Side-chain swaps in a nanobody against L-rhamnose mutarotase

The target is L-rhamnose mutarotase from an unclassified Spirochaetota bacterium: MQRLALCYRAIPEKKAEYIKAHKEIWPEITRGLKEAGCHEMTIFLRGNNLFLYALIDDIEEFNRIRSRDPFYHKWNDWMNKLLEAPFDQEEAGAFAKMEEIWRFDAKELK

The starting nanobody, numbered sequentially along its chain, is: QVQLQESGGGLVQAGGSLRLSCAASGNSLDLAVIGWYRQAPGKEREFVAAINIFGLRGYADSVKGRFTISRDNAKNTVYLQMNSLKPEDTAVYYCASGNGKYWGQGTQVTVSS

Predicted starting complex, target first:
């Protein structure tokens, strides 16, 4: 089981549309996430900054399964029109995968 | 281990087009964001474009509107379509992932005036 964390921004004028789209999420999207082995996906917002966390069985298999789903592509095409990647001269690109620096899991305690 | 292999570089006249490919393999978390960078002789390496697994794209200002990054997650391949090429686009283009931990060997792009 793998943990994915990404950061990105909402275009300020389109932030409300992004939030509303998730409150009215297409059933095809949530069904497809489950079928592709996603157990949890959460998006946090502060200002225009968005932080995605996901718990997935296998990200490579998730990508392979989702690449065949036209609802996934249509949804991502729409969402990506509402978003921008942060650009920082001091960072390694428009946005980067967030590094996991610590994790606590009570279920691993005996 | 992540492996990245660029292809598609070459010589082209100003105003022309090229399409670069980055074939990627390895740990899926390290491939969640893949980017293109370039380095001209005597200059520092600079960011060109990046794409994540959901298709969100980012571009350097110098290439916006001329370059398009895309990703085929089934093949783990990232493409850079370069249109309206200028002599200042001449560089070695590198594909990178893992927040700069993994790099390809690079592919030369030369734009003649």
């Amino acid at each position: 089981m793998q943990r994915l964390a990404l950061c990105y921004r909402a275009i300020p004028e389109k932030k409300a549309e992004y939030i509303k789209a998730h409150k009215e999420i297409w059933p095809e999207i949530t069904r497809g996430l489950k079928e592709a082995g996603c157990h949890e996906m959460t998006i946090f917002l502060r200002g225009n900054n968005l932080f995605l966390y996901a718990l997935i069985d296998d990200i490579e298999e998730f990508n392979r399964i989702r690449s065949r789903d036209p609802f996934y592509h249509k949804w991502n095409d729409w969402m990506n029109k509402l978003l921008e990647a942060p650009f920082d001269q001091e960072e390694a690109g428009a946005f980067a995968k967030m590094e996991e620096i610590w994790r606590f899991d009570a279920k691993e305690l005996k | 281990q992540v492996q990245l292999q660029e292809s598609g570089g070459g010589l082209v006249q100003a105003g022309g087009s090229l399409r670069l490919s980055c074939a990627a393999s390895g740990n899926s978390l390290d491939l969640a964001v893949i980017g293109w960078y370039r380095q001209a002789p005597g200059k520092e390496r600079e960011f060109v474009a990046a794409i994540n697994i959901f298709g969100l794209r980012g571009y350097a200002d110098s290439v916006k509107g001329r370059f398009t990054i895309s990703r085929d997650n089934a093949k783990n391949t990232v493409y850079l379509q370069m249109n309206s090429l200028k002599p200042e686009d001449t560089a070695v283009y590198y594909c990178a992932s893992g927040n700069g931990k993994y790099w390809g060997q690079g592919t030369q792009v030369t734009v003649s005036s």

All structures and effects here are computational predictions, not experimental measurements.

Problem. In the binder's CDR1, S28 touches target I59 and V33 touches target F95 and K97. In CDR2, L56 lies against target Y8, N80, L83 and F95. Is S28N/V33I/L56I expected to enhance or reduce affinity?

Solution. It is expected to reduce it, so the start remains the working design. N28 moves to target E60 and I33 adds target L6 and A96, but I56 loses target N80. Isoleucine's earlier branch may fit poorly, though no swap is isolated.

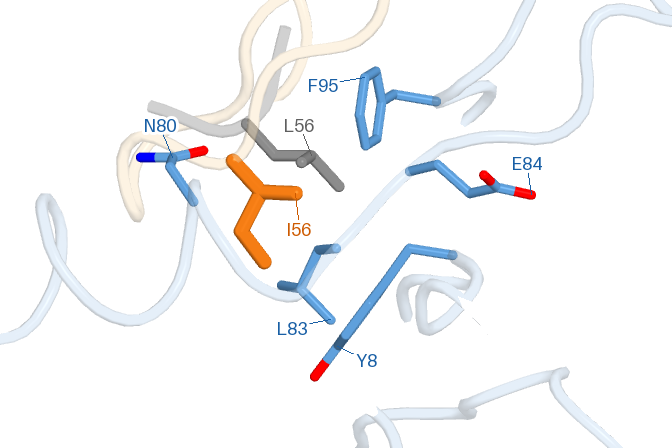
L56I near target Y8, N80, L83 and F95, with the old side chain gray, the new one orange and target residues blue. Only one of the repeated predictions is pictured each time, with dashes for its possible hydrogen bonds; the text goes by what most predictions agree on, which may be fewer bonds.

Problem. Binder I51 in CDR2 has no lasting target contact, while N99 in CDR3 hydrogen-bonds to target K97's backbone. Does I51Y/N99D impair predicted binding?

Solution. Yes, severely, and no reliable pose emerges. Aspartate cannot donate a side-chain hydrogen bond as asparagine can, and tyrosine may crowd the nanobody's core; either could contribute.

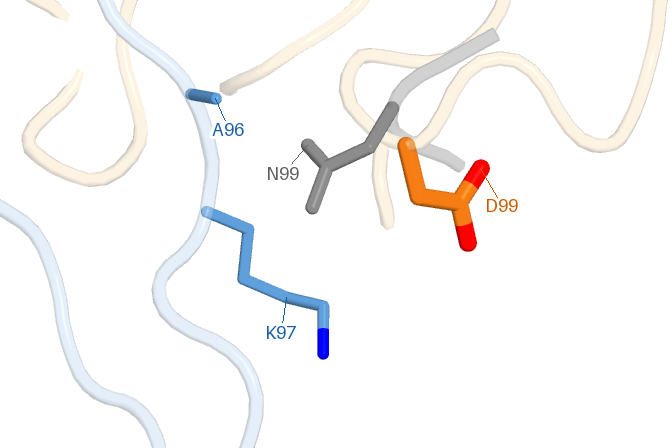
N99D laid onto the earlier pose, beside target A96 and K97.

Problem. Binder G55 in CDR2 makes a backbone hydrogen bond to target N80, which L56 also touches, and N99 bonds to target K97. Does G55S/L56I/N99L gain or lose predicted affinity?

Solution. It loses predicted affinity, and its placement is uncertain. L56I recurs from the first variant, and leucine cannot replace N99's side-chain hydrogen bond, but the cause is unresolved.

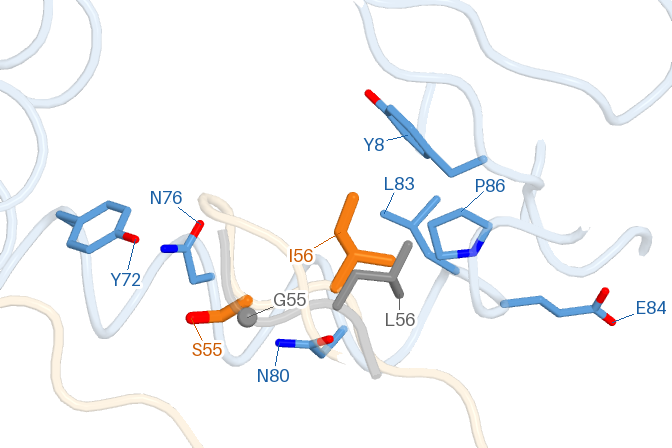
L56I and G55S near target Y8, N76, N80 and L83.

Problem. Binder G55 offers only its backbone to target N80, and nearby R57 grazes target F95. Should G55F/R57T raise or lower affinity?

Solution. It should raise predicted affinity, and it becomes the working design. F55 keeps the backbone bond and lies against target Y72, H73 and N76, while T57 only brushes the target. The ring probably covers helix surface that glycine leaves bare, though the swaps are not separated.

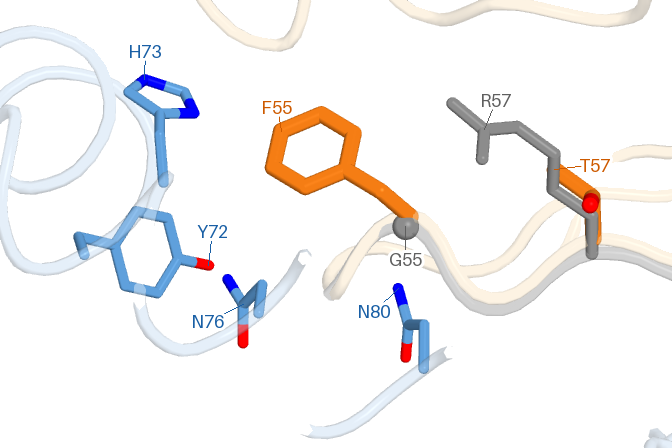
G55F and R57T with target Y72, H73, N76 and N80.

Problem. Binder S28 now touches target I59 and E60, and A50 in CDR2 rests on target F95. Is modelled binding weakened by S28K/A50L?

Solution. Yes, greatly, with no dependable pose. Leucine may be too bulky where alanine already meets the target's ring, although the lysine could also be responsible.

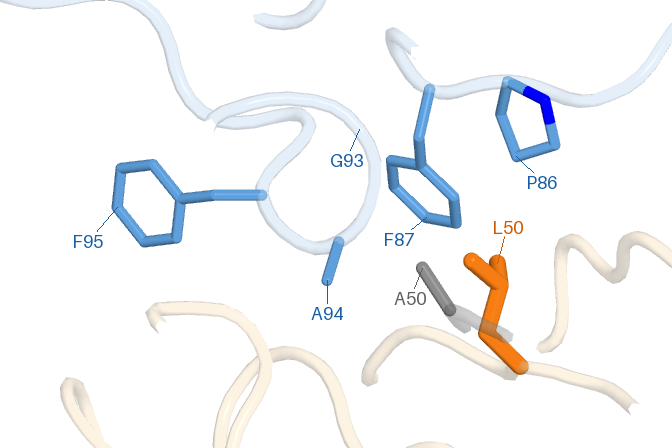
A50L near target F87, A94 and F95.

Problem. Next to binder S28, which meets target I59 and E60, L29 contacts target L4, I59 and K97. Does S28K/L29P lose or gain predicted affinity?

Solution. It loses a great deal. K28 only skims target Q2, forming no salt bridge with target E60. P29 loses target L4, and binder F54 loses its backbone bond to target N80. S28K is common to this variant and the last, making it a suspect.

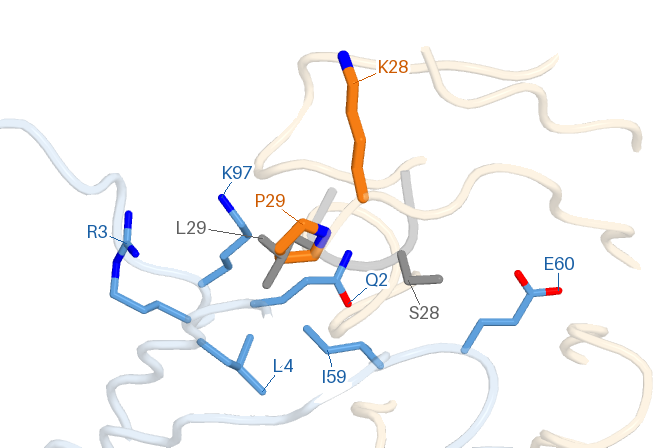
L29P and S28K among target Q2, L4, I59, E60 and K97.

Problem. Binder L29 contacts target L4, I59 and K97, while I34 in CDR1 and G98 in CDR3 have no consistent contact. Is L29P/I34M/G98D expected to be enhancing or reducing?

Solution. It is expected to be enhancing, and is carried forward. P29 meets target E60, M34 brushes target F95, and both D98 and binder D30 form salt bridges with target K97. Charge pairing may help, and proline evidently can suit position 29 in this company.

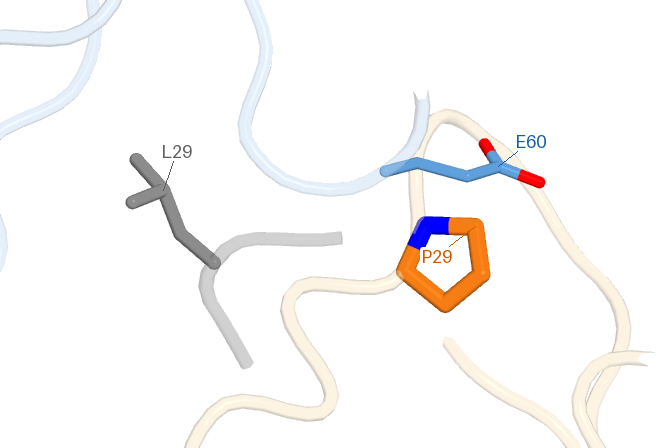
L29P near target E60, with the old binder laid onto the new pose.

Problem. Binder F54 in CDR2 nestles among target L6, L52, Y72 and N76. T57 grazes target A85 and F87, and A96 in CDR3 touches target F95. Does F54D/T57E/A96V impair predicted binding?

Solution. Yes, badly, and the complex cannot be placed reliably. Burying aspartate in a largely nonpolar pocket is a likely cost, though the other swaps may add to it.

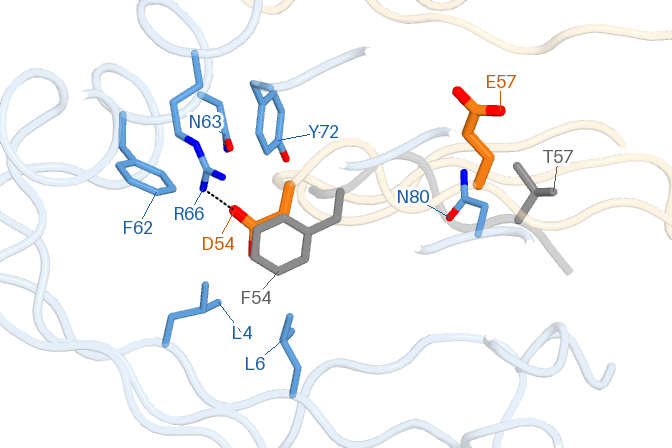
F54D and T57E with target L4, L6, Y72 and N80.

Problem. In CDR3, binder D98 forms a salt bridge with target K97, and G100 just reaches target F95. Would D98A/G100P gain or lose predicted affinity?

Solution. It gains, and becomes the working design. A98 gives up the salt bridge, but P100 settles against target F95, and binder N27 in CDR1 gains hydrogen bonds to target Q2 and D58. Proline may stiffen the loop while adding nonpolar contact, and binder D30 still pairs with target K97.

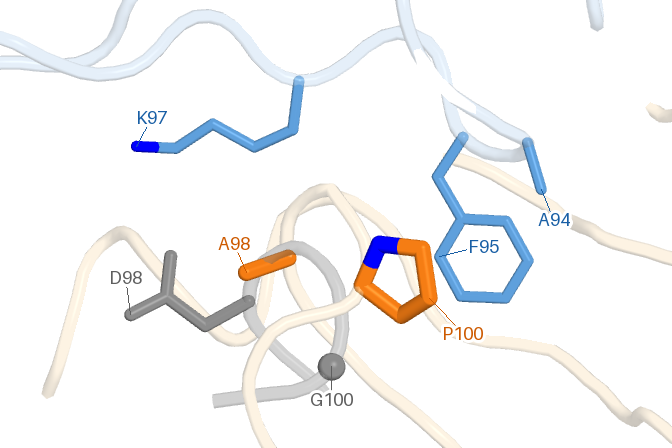
D98A and G100P beside target A94, F95 and K97.

Problem. Binder G35 in CDR1 lightly contacts target F95, and F54 sits among target L4, L6, L52, Y72 and N76. Is G35S/F54M expected to strengthen or weaken binding?

Solution. It is expected to weaken it sharply, leaving no trustworthy pose. Methionine is nonpolar but may fill the pocket less well than a rigid ring, and serine may crowd target F95.

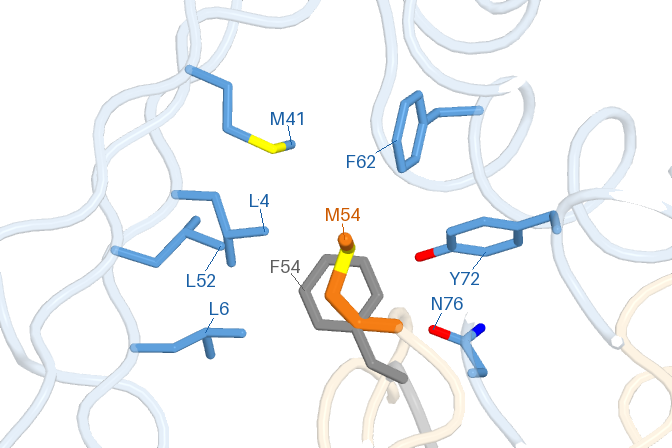
F54M among target L4, L6, L52, Y72 and N76.

Problem. Binder F54 occupies that pocket, L56 touches target Y8, N80 and L83 through A85, and A98 skims target F95 and K97. Is predicted binding harmed by F54M/L56I/A98P?

Solution. Yes, heavily, again without a settled pose. F54M and L56I each appear in earlier losses, suggesting that shape matters here as well as hydrophobicity. Proline could also distort CDR3.

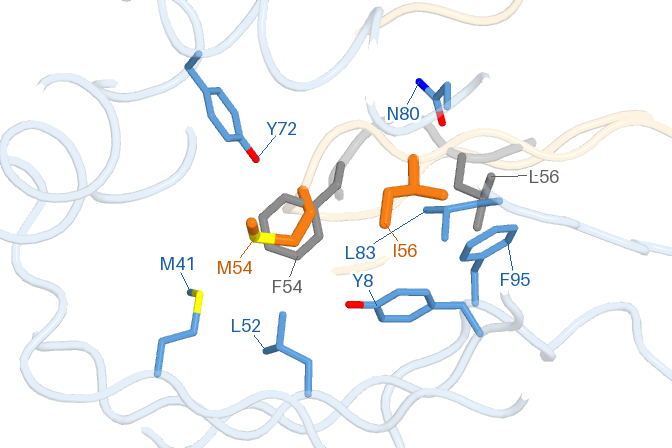
F54M and L56I near target Y8, L52, Y72, N80 and L83.

Problem. In CDR1, binder P29 rests against target Q2, R3 and I59, and A32 grazes target L4 and L6. Does P29L/A32F lose or gain predicted affinity?

Solution. It loses substantially. The pose shifts, neither new side chain holds a contact, and binder N27's bonds to target Q2 and D58 vanish. Extra bulk or the loss of proline's constraint may displace the loop.

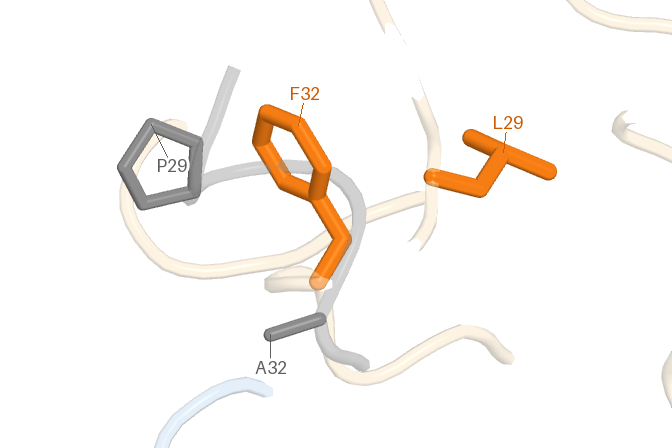
P29L and A32F, with the old binder laid onto the new pose and no target residue close enough to draw.

Problem. Binder P29 contacts target Q2, R3 and I59, F55 lies against target H73, and A98 brushes target F95 and K97. Should P29E/F55E/A98D raise or lower affinity?

Solution. It should lower predicted affinity. E55 hydrogen-bonds to target H73 and N76, and D98 regains the salt bridge to target K97. However, E55 sits near the like-charged target D77, E29 loses target R3, and binder N27 loses its bonds to target Q2 and D58. These costs probably outweigh the new polar contacts.

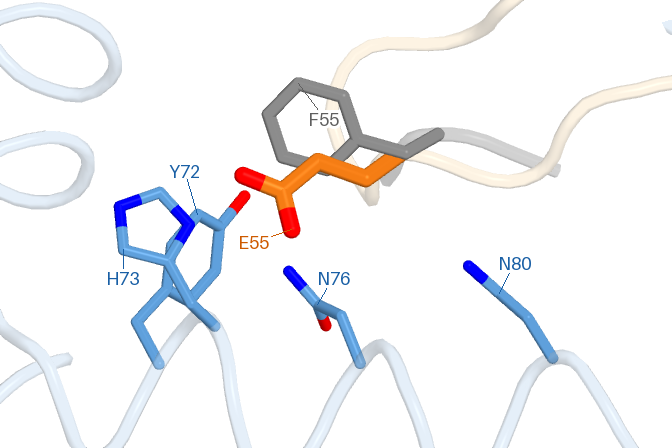
F55E with target Y72, H73, N76 and N80.

Problem. Binder G26 in CDR1 has no persistent contact, and L56 lies against target Y8, N80 and L83 through A85. Does G26N/L56F impair modelled binding?

Solution. Yes, strongly. F56 picks up target M79 but leaves target E84 and A85. N26 makes no lasting contact, and neighbouring N27 loses its bonds to target Q2. The ring may fit poorly, or CDR1 may need glycine's flexibility.

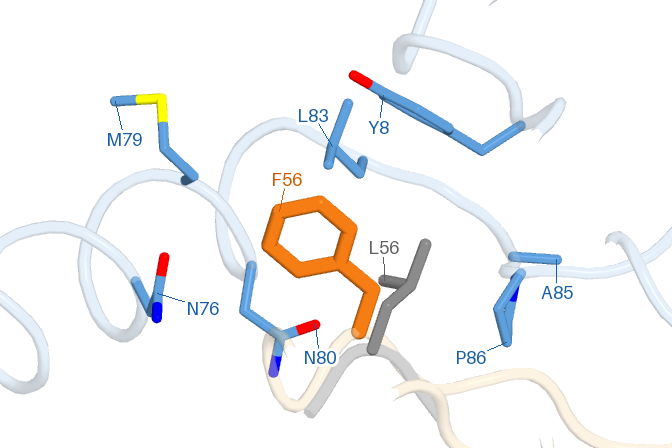
L56F near target Y8, M79, N80, L83 and A85.

Problem. Binder G35 and A50 border target F95, while F54 fills the pocket beside target L4, L6 and L52. Does G35A/A50L/F54G gain or lose predicted affinity?

Solution. It suffers a large predicted loss, with no credible pose. Glycine would empty the pocket while the other swaps add bulk beside target F95, and either could be costly.

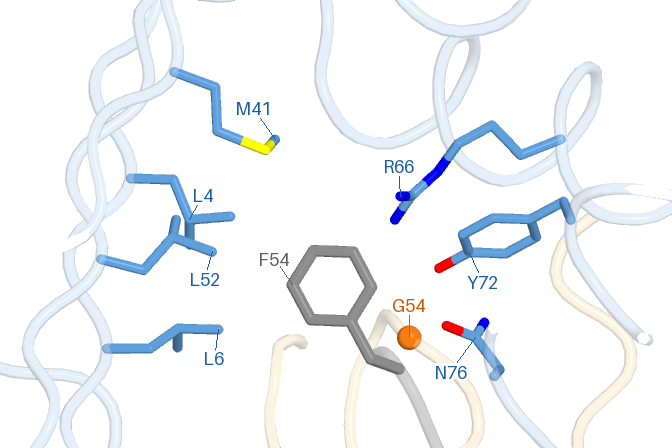
F54G among target L4, L6, L52, Y72 and N76.

Problem. Binder S28 now only skims target Q2 and I59, while P29 rests against target Q2, R3 and I59. Is S28M/P29V expected to enhance or reduce affinity?

Solution. It is expected to reduce it greatly. M28 contacts target I59 and E60, but V29 makes only glancing contacts and binder N27's bonds to target Q2 and D58 disappear. Every variant replacing P29 loses these bonds, suggesting that proline helps position the loop.

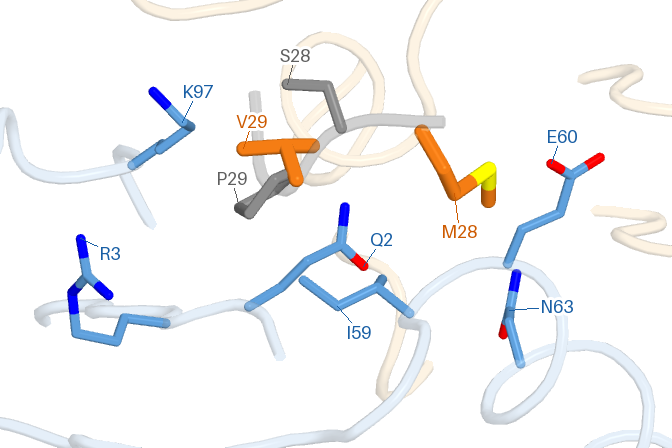
P29V and S28M near target Q2, R3, I59 and E60.

Problem. Binder D30 in CDR1 forms a salt bridge with target K97, and T57 grazes target A85. Is predicted binding impaired by D30I/T57I?

Solution. Yes, severely. The pose shifts, I30 meets target N63, I57 meets target N80, and binder N27 loses its bonds to target Q2 and D58. Removing the remaining charged partner of target K97 may unsettle CDR1.

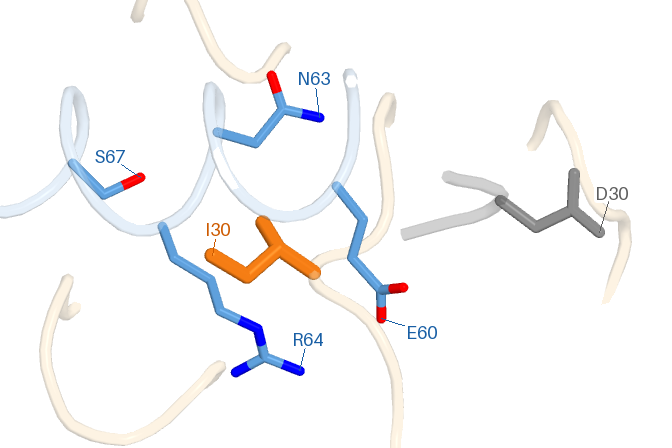
D30I near target E60, N63 and S67, with the old binder laid onto the new pose.

The best design carries L29P/I34M/G55F/R57T/G98A/G100P. It has a confidently modelled interface and is predicted to bind far better than the start: QVQLQESGGGLVQAGGSLRLSCAASGNSPDLAVMGWYRQAPGKEREFVAAINIFFLTGYADSVKGRFTISRDNAKNTVYLQMNSLKPEDTAVYYCASANPKYWGQGTQVTVSS

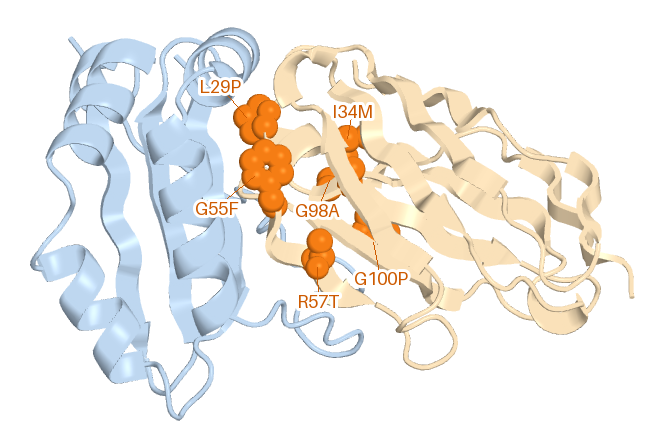
The whole final complex, target pale blue and binder pale orange, with side chains that differ from the start as orange spheres.

The predictions favor a nonpolar CDR2: phenylalanine at binder position 54 for the pocket of target L4, L6, L52 and Y72, another at 55 against target H73, and leucine at 56 beside target Y8 and L83. The backbones at 54 and 55 hydrogen-bond to target N80. Around target F95, they favor binder V33, Y37, F47, A96 and P100, with small residues at 35 and 50. In CDR1, they favor N27 for hydrogen bonds to target Q2 and D58, serine at 28, proline at 29, and aspartate at 30 to pair with target K97; another acid at 98 appears dispensable.

The predictions disfavor acids at binder positions 54 and 55, other replacements for F54 or L56, and added bulk at 28, 32, 35 or 50. Because every variant combines swaps, these preferences remain inferences from the combinations tried.